# Interface changes in a minibinder against L-dopachrome isomerase

The target is L-dopachrome isomerase from Gammaproteobacteria.

Target sequence: MPYLKIDTNVSLSYDQKEELMIACSQLLSQLLQKPENYVMISVRAGAHMLFGGTTDPCAYLEFKSLGLPESSTPVFSEAVTKLLAKHTEIDKSRIYTEFSAPERHMWGWNGGTF

Starting binder sequence: SNEQDEAAKQLVKSLAVMVKNAGPEDVEDVFDILKVALKQATKEGQKQAAADILKLMAELLKK

Predicted complex (target, then binder):
């Protein structure tokens, strides 16, 4: 069950958010080889954020999936960071991504767990 | 390990699709992703995955 949450202080238009979310959903489905209908994307733009003592453009990403392969996270990081930088003016050095692979019983869906 | 081998195979498959779908405007970005993948595969001793990634790099540069 892939989930990507994007928090950024960059302001994005409605269309920019839509385009970014669609691109991220397709990317996660491809990277994880999971059906896109299981992918969830959340974009929270225009937030109040400070990183390295400055409010310059930055982002914090949470990349979660059941069975996320830890050996592949450097590749996932490069892919999502490039995609975000392409859709925004955020420098790659100001983007953090946290990866996690929850235990199946800790991930609820449809009123149950996996 | 078997889990590392399976993860490497899945990653190569995903990268192959990415290369197939790449247009000329994507070559630089996809190549950078492949470089990270090659470094990781080499670090973990995944020789077949590394060889497959090198092949994908060559295919990408023909676009």
């Amino acid at each position: 069950m892939p989930y990507l949450k994007i928090d950024t202080n960059v302001s994005l238009s409605y269309d920019q958010k839509e385009e970014l979310m669609i691109a991220c959903s397709q990317l996660l489905s491809q990277l994880l080889q999971k059906p896109e209908n299981y992918v969830m994307i959340s974009v929270r733009a225009g937030a109040h954020m400070l990183f390295g003592g400055t409010t310059d453009p930055c982002a914090y990403l949470e990349f979660k999936s059941l069975g996320l392969p830890e050996s592949s996270t450097p590749v996932f990081s490069e892919a999502v960071t490039k995609l975000l930088a392409k859709h925004t003016e955020i420098d790659k050095s100001r983007i953090y991504t946290e990866f996690s692979a929850p235990e199946r019983h800790m991930w609820g869906w449809n009123g149950g767990t996996f | 390990s078997n889990e590392q081998d399976e993860a490497a195979k899945q990653l190569v498959k995903s990268l192959a699709v990415m290369v197939k779908n790449a247009g000329p405007e994507d070559v630089e970005d996809v190549f950078d992703i492949l470089k990270v993948a090659l470094k990781q595969a080499t670090k973990e001793g995944q020789k077949q995955a590394a060889a497959d990634i090198l092949k994908l790099m060559a295919e990408l540069l023909k676009k």

All structures and effects on binding are model predictions, and none has been measured experimentally.

## 1. S14R

The S14R candidate scores far below the starting design, which is the initial reference. Ser14, on binder helix 1, hydrogen-bonds to the backbone of target Gln30 and Leu31 and rests against Leu31 and Gln33. With arginine, the binder cannot be placed reliably. A position this close to the target backbone probably lacks room for a long, charged side chain.

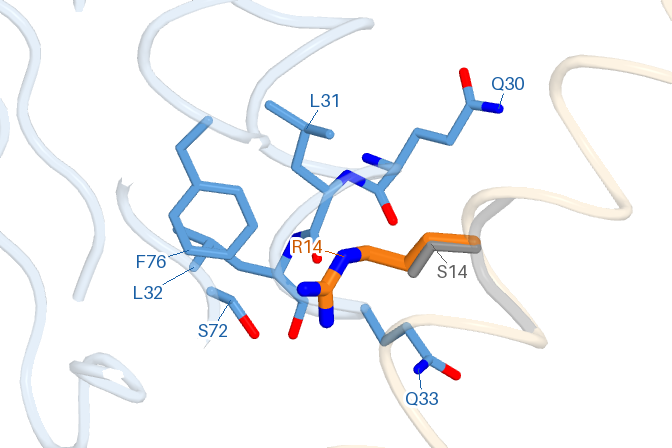
S14R is overlaid on the reference pose, with the old side chain in gray, the new one in orange and target residues, including Gln30, Leu31 and Gln33, in blue. Here and below, any dashes link polar atoms that lie close in one sampled model; the description keeps to bonds found in a majority of the models.

## 2. L11T and L15Y

Together, L11T and L15Y are predicted to impair binding severely. In the reference, binder Leu11 lies against target Ser72 and Val75, while binder Leu15 only grazes Val75. The candidate has no dependable bound arrangement. Threonine may give up nonpolar contact and tyrosine may crowd the interface, but their effects cannot be separated.

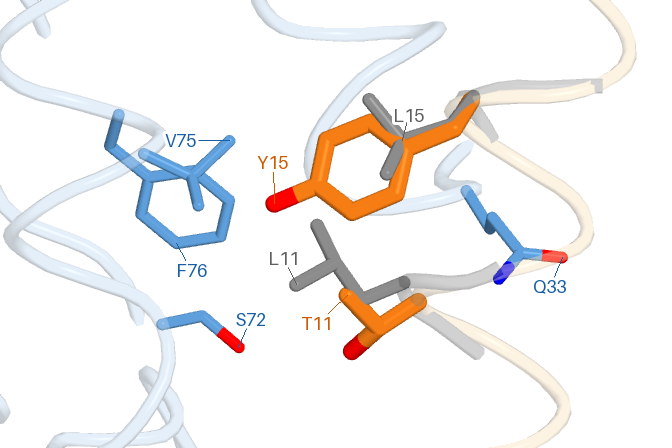
L11T and L15Y are superimposed on the reference pose near target Ser72, Val75 and Phe76.

## 3. A7G and V36T

With A7G and V36T, the design is expected to be a weaker binder. Binder Ala7 lightly contacts target Pro69, Ser71 and Ser72, whereas glycine reaches only Ser72. On binder helix 2, Thr36 keeps valine's contacts with target Pro74, Val75 and Glu78, but binder Gln40 loses its hydrogen bond to the backbone of target Ser71. Either a helix loosened by glycine or a hydroxyl set against nonpolar surface could be responsible.

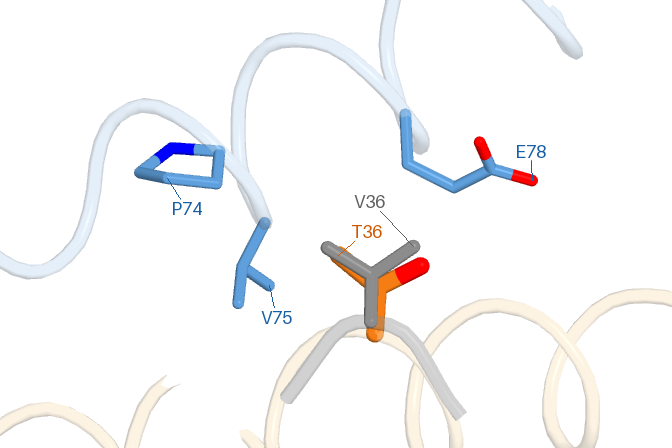
V36T is shown with target Pro74, Val75 and Glu78.

## 4. L15Q

The L15Q candidate is predicted to bind much more weakly than the reference. Binder Leu15 has only marginal contact with target Val75, yet glutamine leaves the binder's placement uncertain. So small a contact hardly explains the loss; leucine may instead support the binder's own helix packing.

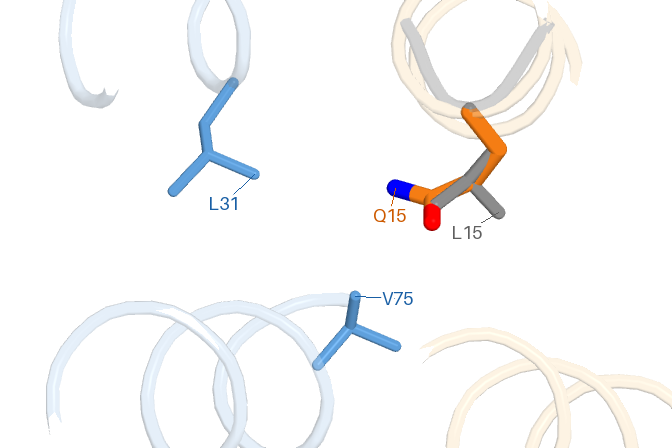
L15Q is laid onto the reference pose beside target Leu31 and Val75.

## 5. M18L

M18L is predicted to improve binding greatly, and this candidate becomes the reference. Binder Met18 merely brushes target Leu27, Gln30 and Leu31. Leu18 packs against Gln30, and neighboring binder Val17 gains contact with the same residue. Leucine is shorter and less flexible than methionine while remaining nonpolar, which may let helix 1 settle more closely onto the target helix.

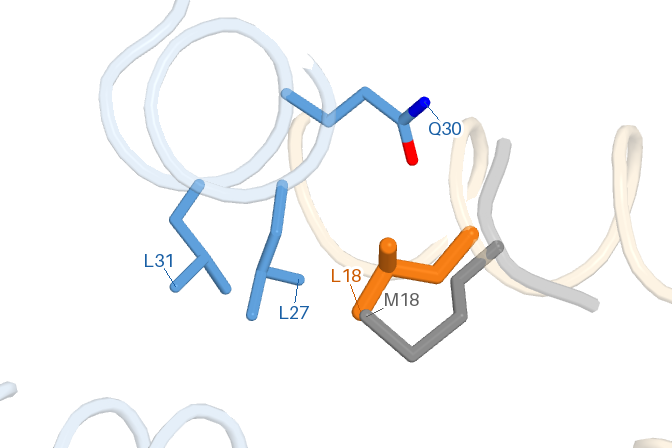
M18L appears alongside target Leu27, Gln30 and Leu31.

## 6. S14N and N21H

The combination of S14N and N21H scores far below the new reference. Binder Asn14 keeps the hydrogen bond to the backbone of target Leu31 and contacts Leu31 and Gln33, but loses serine's bond to Gln30. Binder Val17 shifts its contact from target Gln30 to Gln33, while binder residue 21 skims Gln30 as either asparagine or histidine. The shift suggests that extra bulk at position 14 displaces the helix, although N21H may contribute.

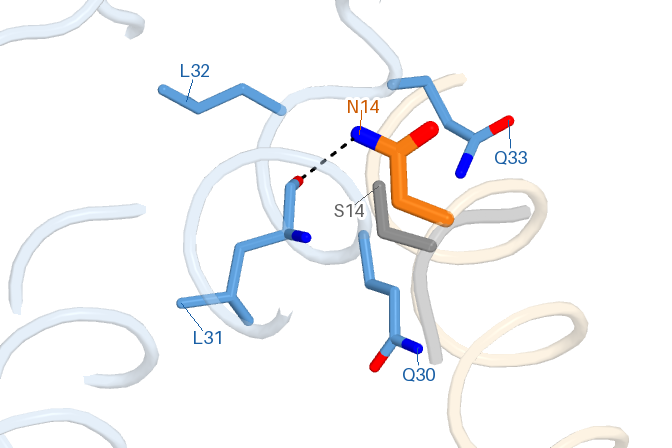
S14N is shown with target Gln30, Leu31, Leu32 and Gln33.

## 7. S14N and D32K

Pairing S14N with D32K is expected to give a much weaker binder. In the reference, binder Ser14 bonds to the target backbone, and binder Asp32 forms a salt bridge with target Lys82 while lying near the like-charged Glu78. No reliable complex emerges for the candidate. Lysine could relieve repulsion from Glu78 only to be repelled by Lys82, but S14N also occurs in candidate 6, so the cost of the charge reversal itself is unknown.

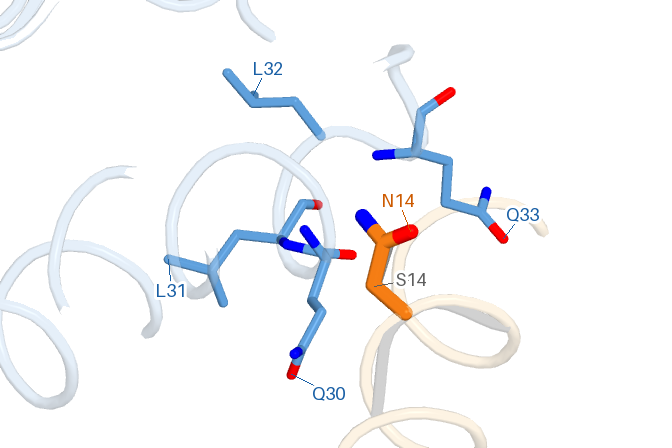
S14N is overlaid on the reference pose near target Gln30, Leu31 and Gln33.

## 8. S14T and I33T

S14T with I33T is predicted to impair binding sharply. Binder Ser14 bonds to the backbone of target Gln30 and Leu31, and binder Ile33 sits against target Ala79; with two threonines, the docking becomes uncertain. Threonine retains a hydroxyl at position 14 but adds a methyl branch that may not fit, and at position 33 it offers less nonpolar surface. Either could account for the result.

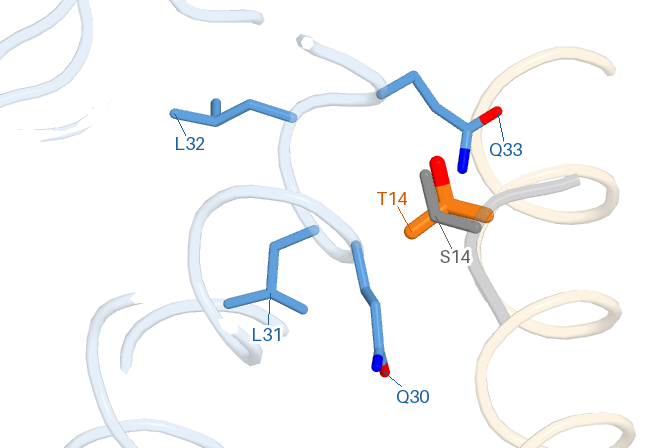
S14T is drawn with target Gln30, Leu31, Leu32 and Gln33.

## 9. V17T and E44D

The candidate carrying V17T and E44D is predicted to bind more tightly, and both changes join M18L in the reference. Binder Thr17 preserves valine's packing against target Gln30 and adds a hydrogen bond to target Gln33. Binder residue 44 has only glancing contact with target Ser71 before and after. Threonine has roughly valine's shape, with a hydroxyl suited to these glutamines, so the new bond is a plausible source of the gain, though neither change is tested alone.

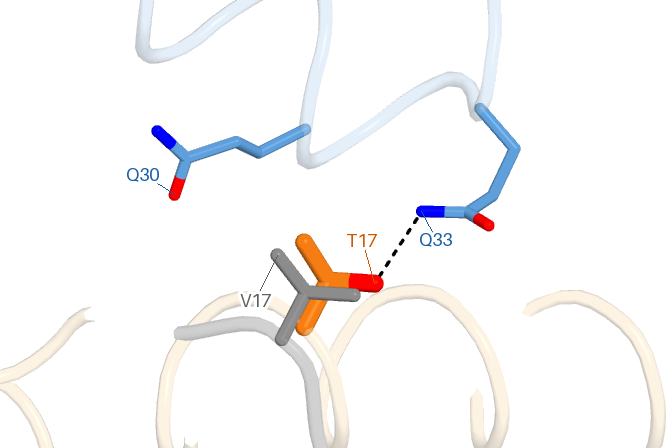
V17T is shown beside target Gln30 and Gln33.

## 10. L11K and L18N

With L11K and L18N, the candidate scores far below the reference. Binder Leu11 covers target Ser72 and Val75, and binder Leu18 rests on target Gln30. Replacing both leaves no well-defined binding mode. Charged and amide groups are costly to withdraw from water without suitable partners, which may explain the joint loss.

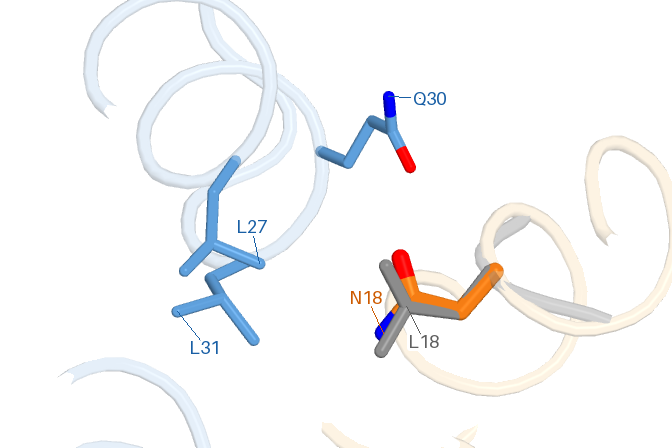
L18N is superimposed on the reference pose with target Leu27, Gln30 and Leu31.

## 11. Q4M

Q4M is expected to make the design a much weaker binder. Gln4, near the start of binder helix 1, has no persistent contact with the target, yet the methionine candidate cannot be docked with confidence. The contacts do not explain this result.

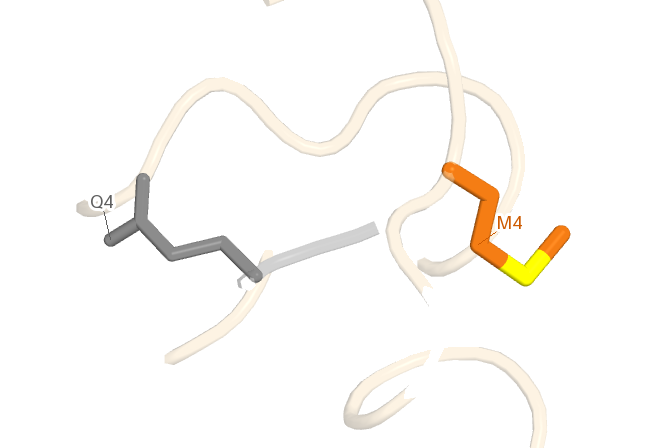
Q4M is laid onto the reference pose, with no target residue near enough to be drawn.

## 12. T17V and I33T

The candidate with T17V and I33T is predicted to bind far more weakly. Restoring binder Val17 keeps the packing against target Gln30 but removes the hydrogen bond to target Gln33. Binder Ile33 packs against target Ala79, whereas Thr33 only grazes Val75, Glu78 and Ala79. Each helix thus loses an interaction, and threonine appears too short or too polar to stand in for isoleucine.

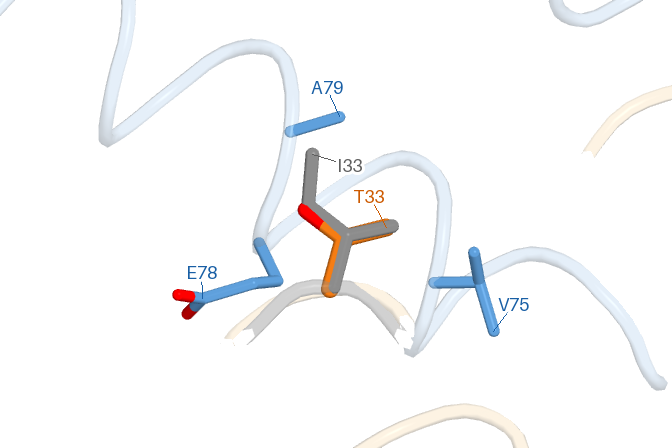
I33T appears with target Val75, Glu78 and Ala79.

## 13. S14A and T17V

S14A combined with T17V scores about level with the reference, which is retained. Binder Ala14 lacks serine's hydrogen bonds but lies against target Leu31 and Gln33. Binder Val17 again keeps its contact with target Gln30 and loses the bond to Gln33. These hydrogen bonds therefore seem dispensable, although a gain from alanine could mask a loss from valine. Because T17V is tolerated here, I33T is the likelier cause of the drop in candidate 12.

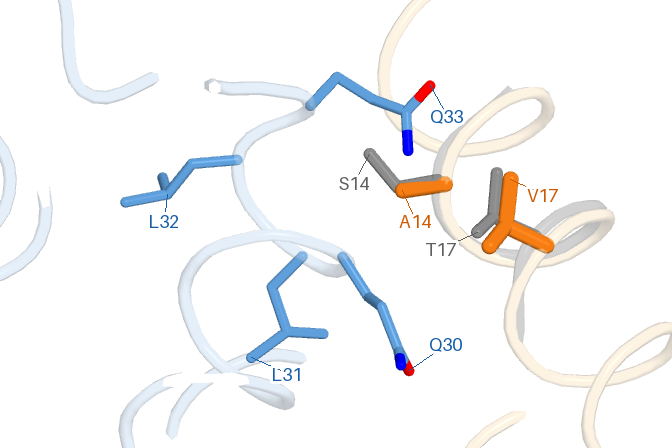
S14A and T17V are shown with target Gln30, Leu31 and Gln33.

## 14. L15F and V36K

L15F and V36K together are predicted to impair binding heavily. In the reference, binder Leu15 just reaches target Val75, and binder Val36 sits against target Pro74, Val75 and Glu78. The candidate has no trustworthy placement. Lysine could in principle pair with Glu78, but its charge probably suits the proline and valine poorly, and phenylalanine may also be too bulky.

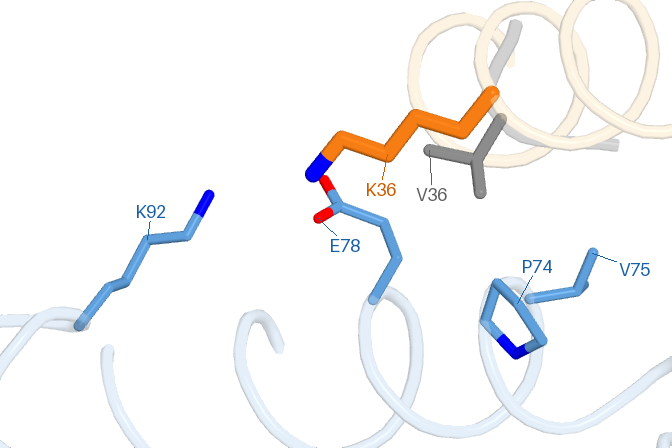
V36K is overlaid on the reference pose near target Pro74, Val75, Glu78 and Lys92.

## 15. S14G and A51K

With S14G and A51K, the design is expected to be a stronger binder, and both changes enter the reference. Binder Gly14 gives up serine's hydrogen bonds and only brushes target Gln30, Leu31 and Gln33. New packing appears elsewhere: binder Ala7 on target Pro69, binder Leu18 on target Leu27, and binder Ala37 on target Val75. Residue 51, on binder helix 3, makes no lasting target contact as alanine or lysine. Removing the side chain at position 14 may allow a closer overall fit, though an indirect effect of A51K cannot be excluded.

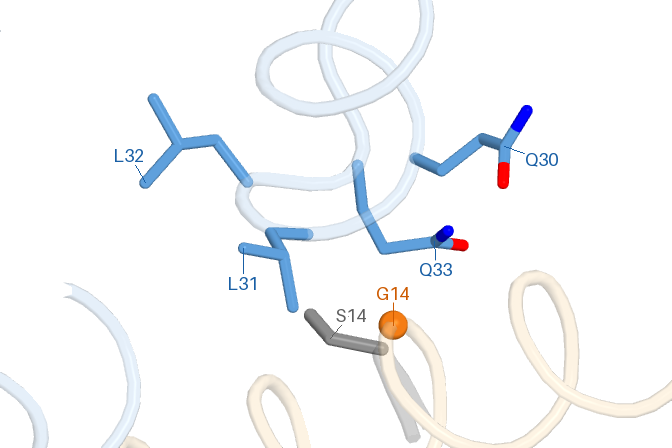
S14G is drawn with target Gln30, Leu31, Leu32 and Gln33.

## 16. N21P and Q40L

The candidate with N21P and Q40L scores below the reference and is not kept. Binder Gln40 by now only skims target Ser71 and Pro74, while Leu40 packs against Pro74; binder residue 21 stays in light contact with target Gln30. Binder Gln10 gains contact with target Gln33, and binder Thr17 gains a backbone hydrogen bond to target Gln30, but binder Ala7 loses its packing on target Pro69. Proline may distort helix 1 enough to outweigh the added contacts, although the two changes are not separated.

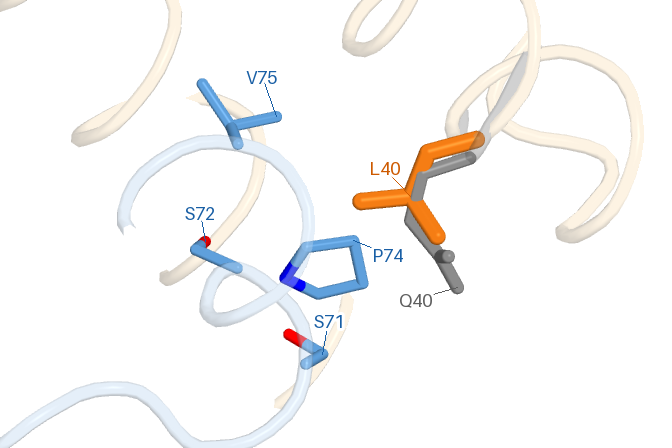
Q40L is shown with target Ser71, Ser72, Pro74 and Val75.

## Best design

Candidate 15 is the best overall. It carries S14G, V17T, M18L, E44D and A51K, scores far above the starting design and has a confidently predicted interface.

Final binder sequence: SNEQDEAAKQLVKGLATLVKNAGPEDVEDVFDILKVALKQATKDGQKQAAKDILKLMAELLKK

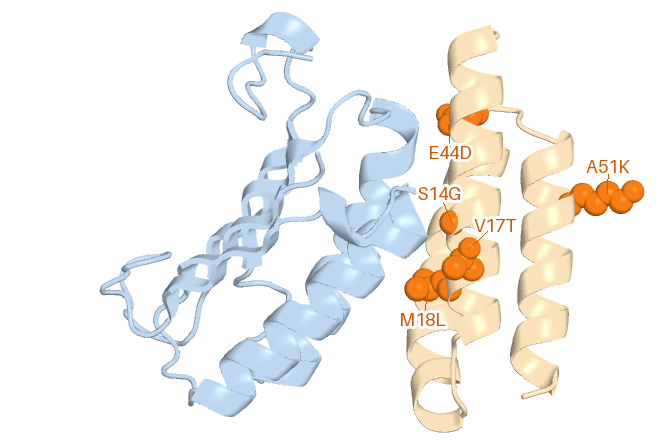
The whole final complex is shown with the target in pale blue, the binder in pale orange and side chains that differ from the start as orange spheres.

## What the target wants from a binder

The predictions favor two binder helices lying close against the target. On helix 1, they favor leucine at position 11 against target Ser72 and Val75, and leucine at position 18 against target Leu27 and Gln30; M18L is the only gain traced to a single change. Binder position 14 is best kept small, as glycine, alanine or serine. Binder Thr17 suits target Gln30 and Gln33, though valine can serve. Binder Ala7 and Lys13 add packing on target Pro69 and Gln33, respectively.

On helix 2, the favored design places nonpolar Ile33, Val36 and Ala37 over the target patch formed by Pro74, Val75 and Ala79. Acidic side chains complete the interface: binder Asp29 forms salt bridges with target Lys82 and Lys86, and binder Asp32 with Lys82, although neither is tested alone.

The predictions disfavor arginine at binder position 14, glutamine at 15 and, for no evident reason, methionine at 4. Paired changes argue less directly against asparagine or threonine at 14, aromatic residues at 15, polar or charged residues at 11, 18, 33 and 36, lysine at 32 and proline at 21. Overall, they appear to favor a close fit with nonpolar packing over the retention of any one hydrogen bond.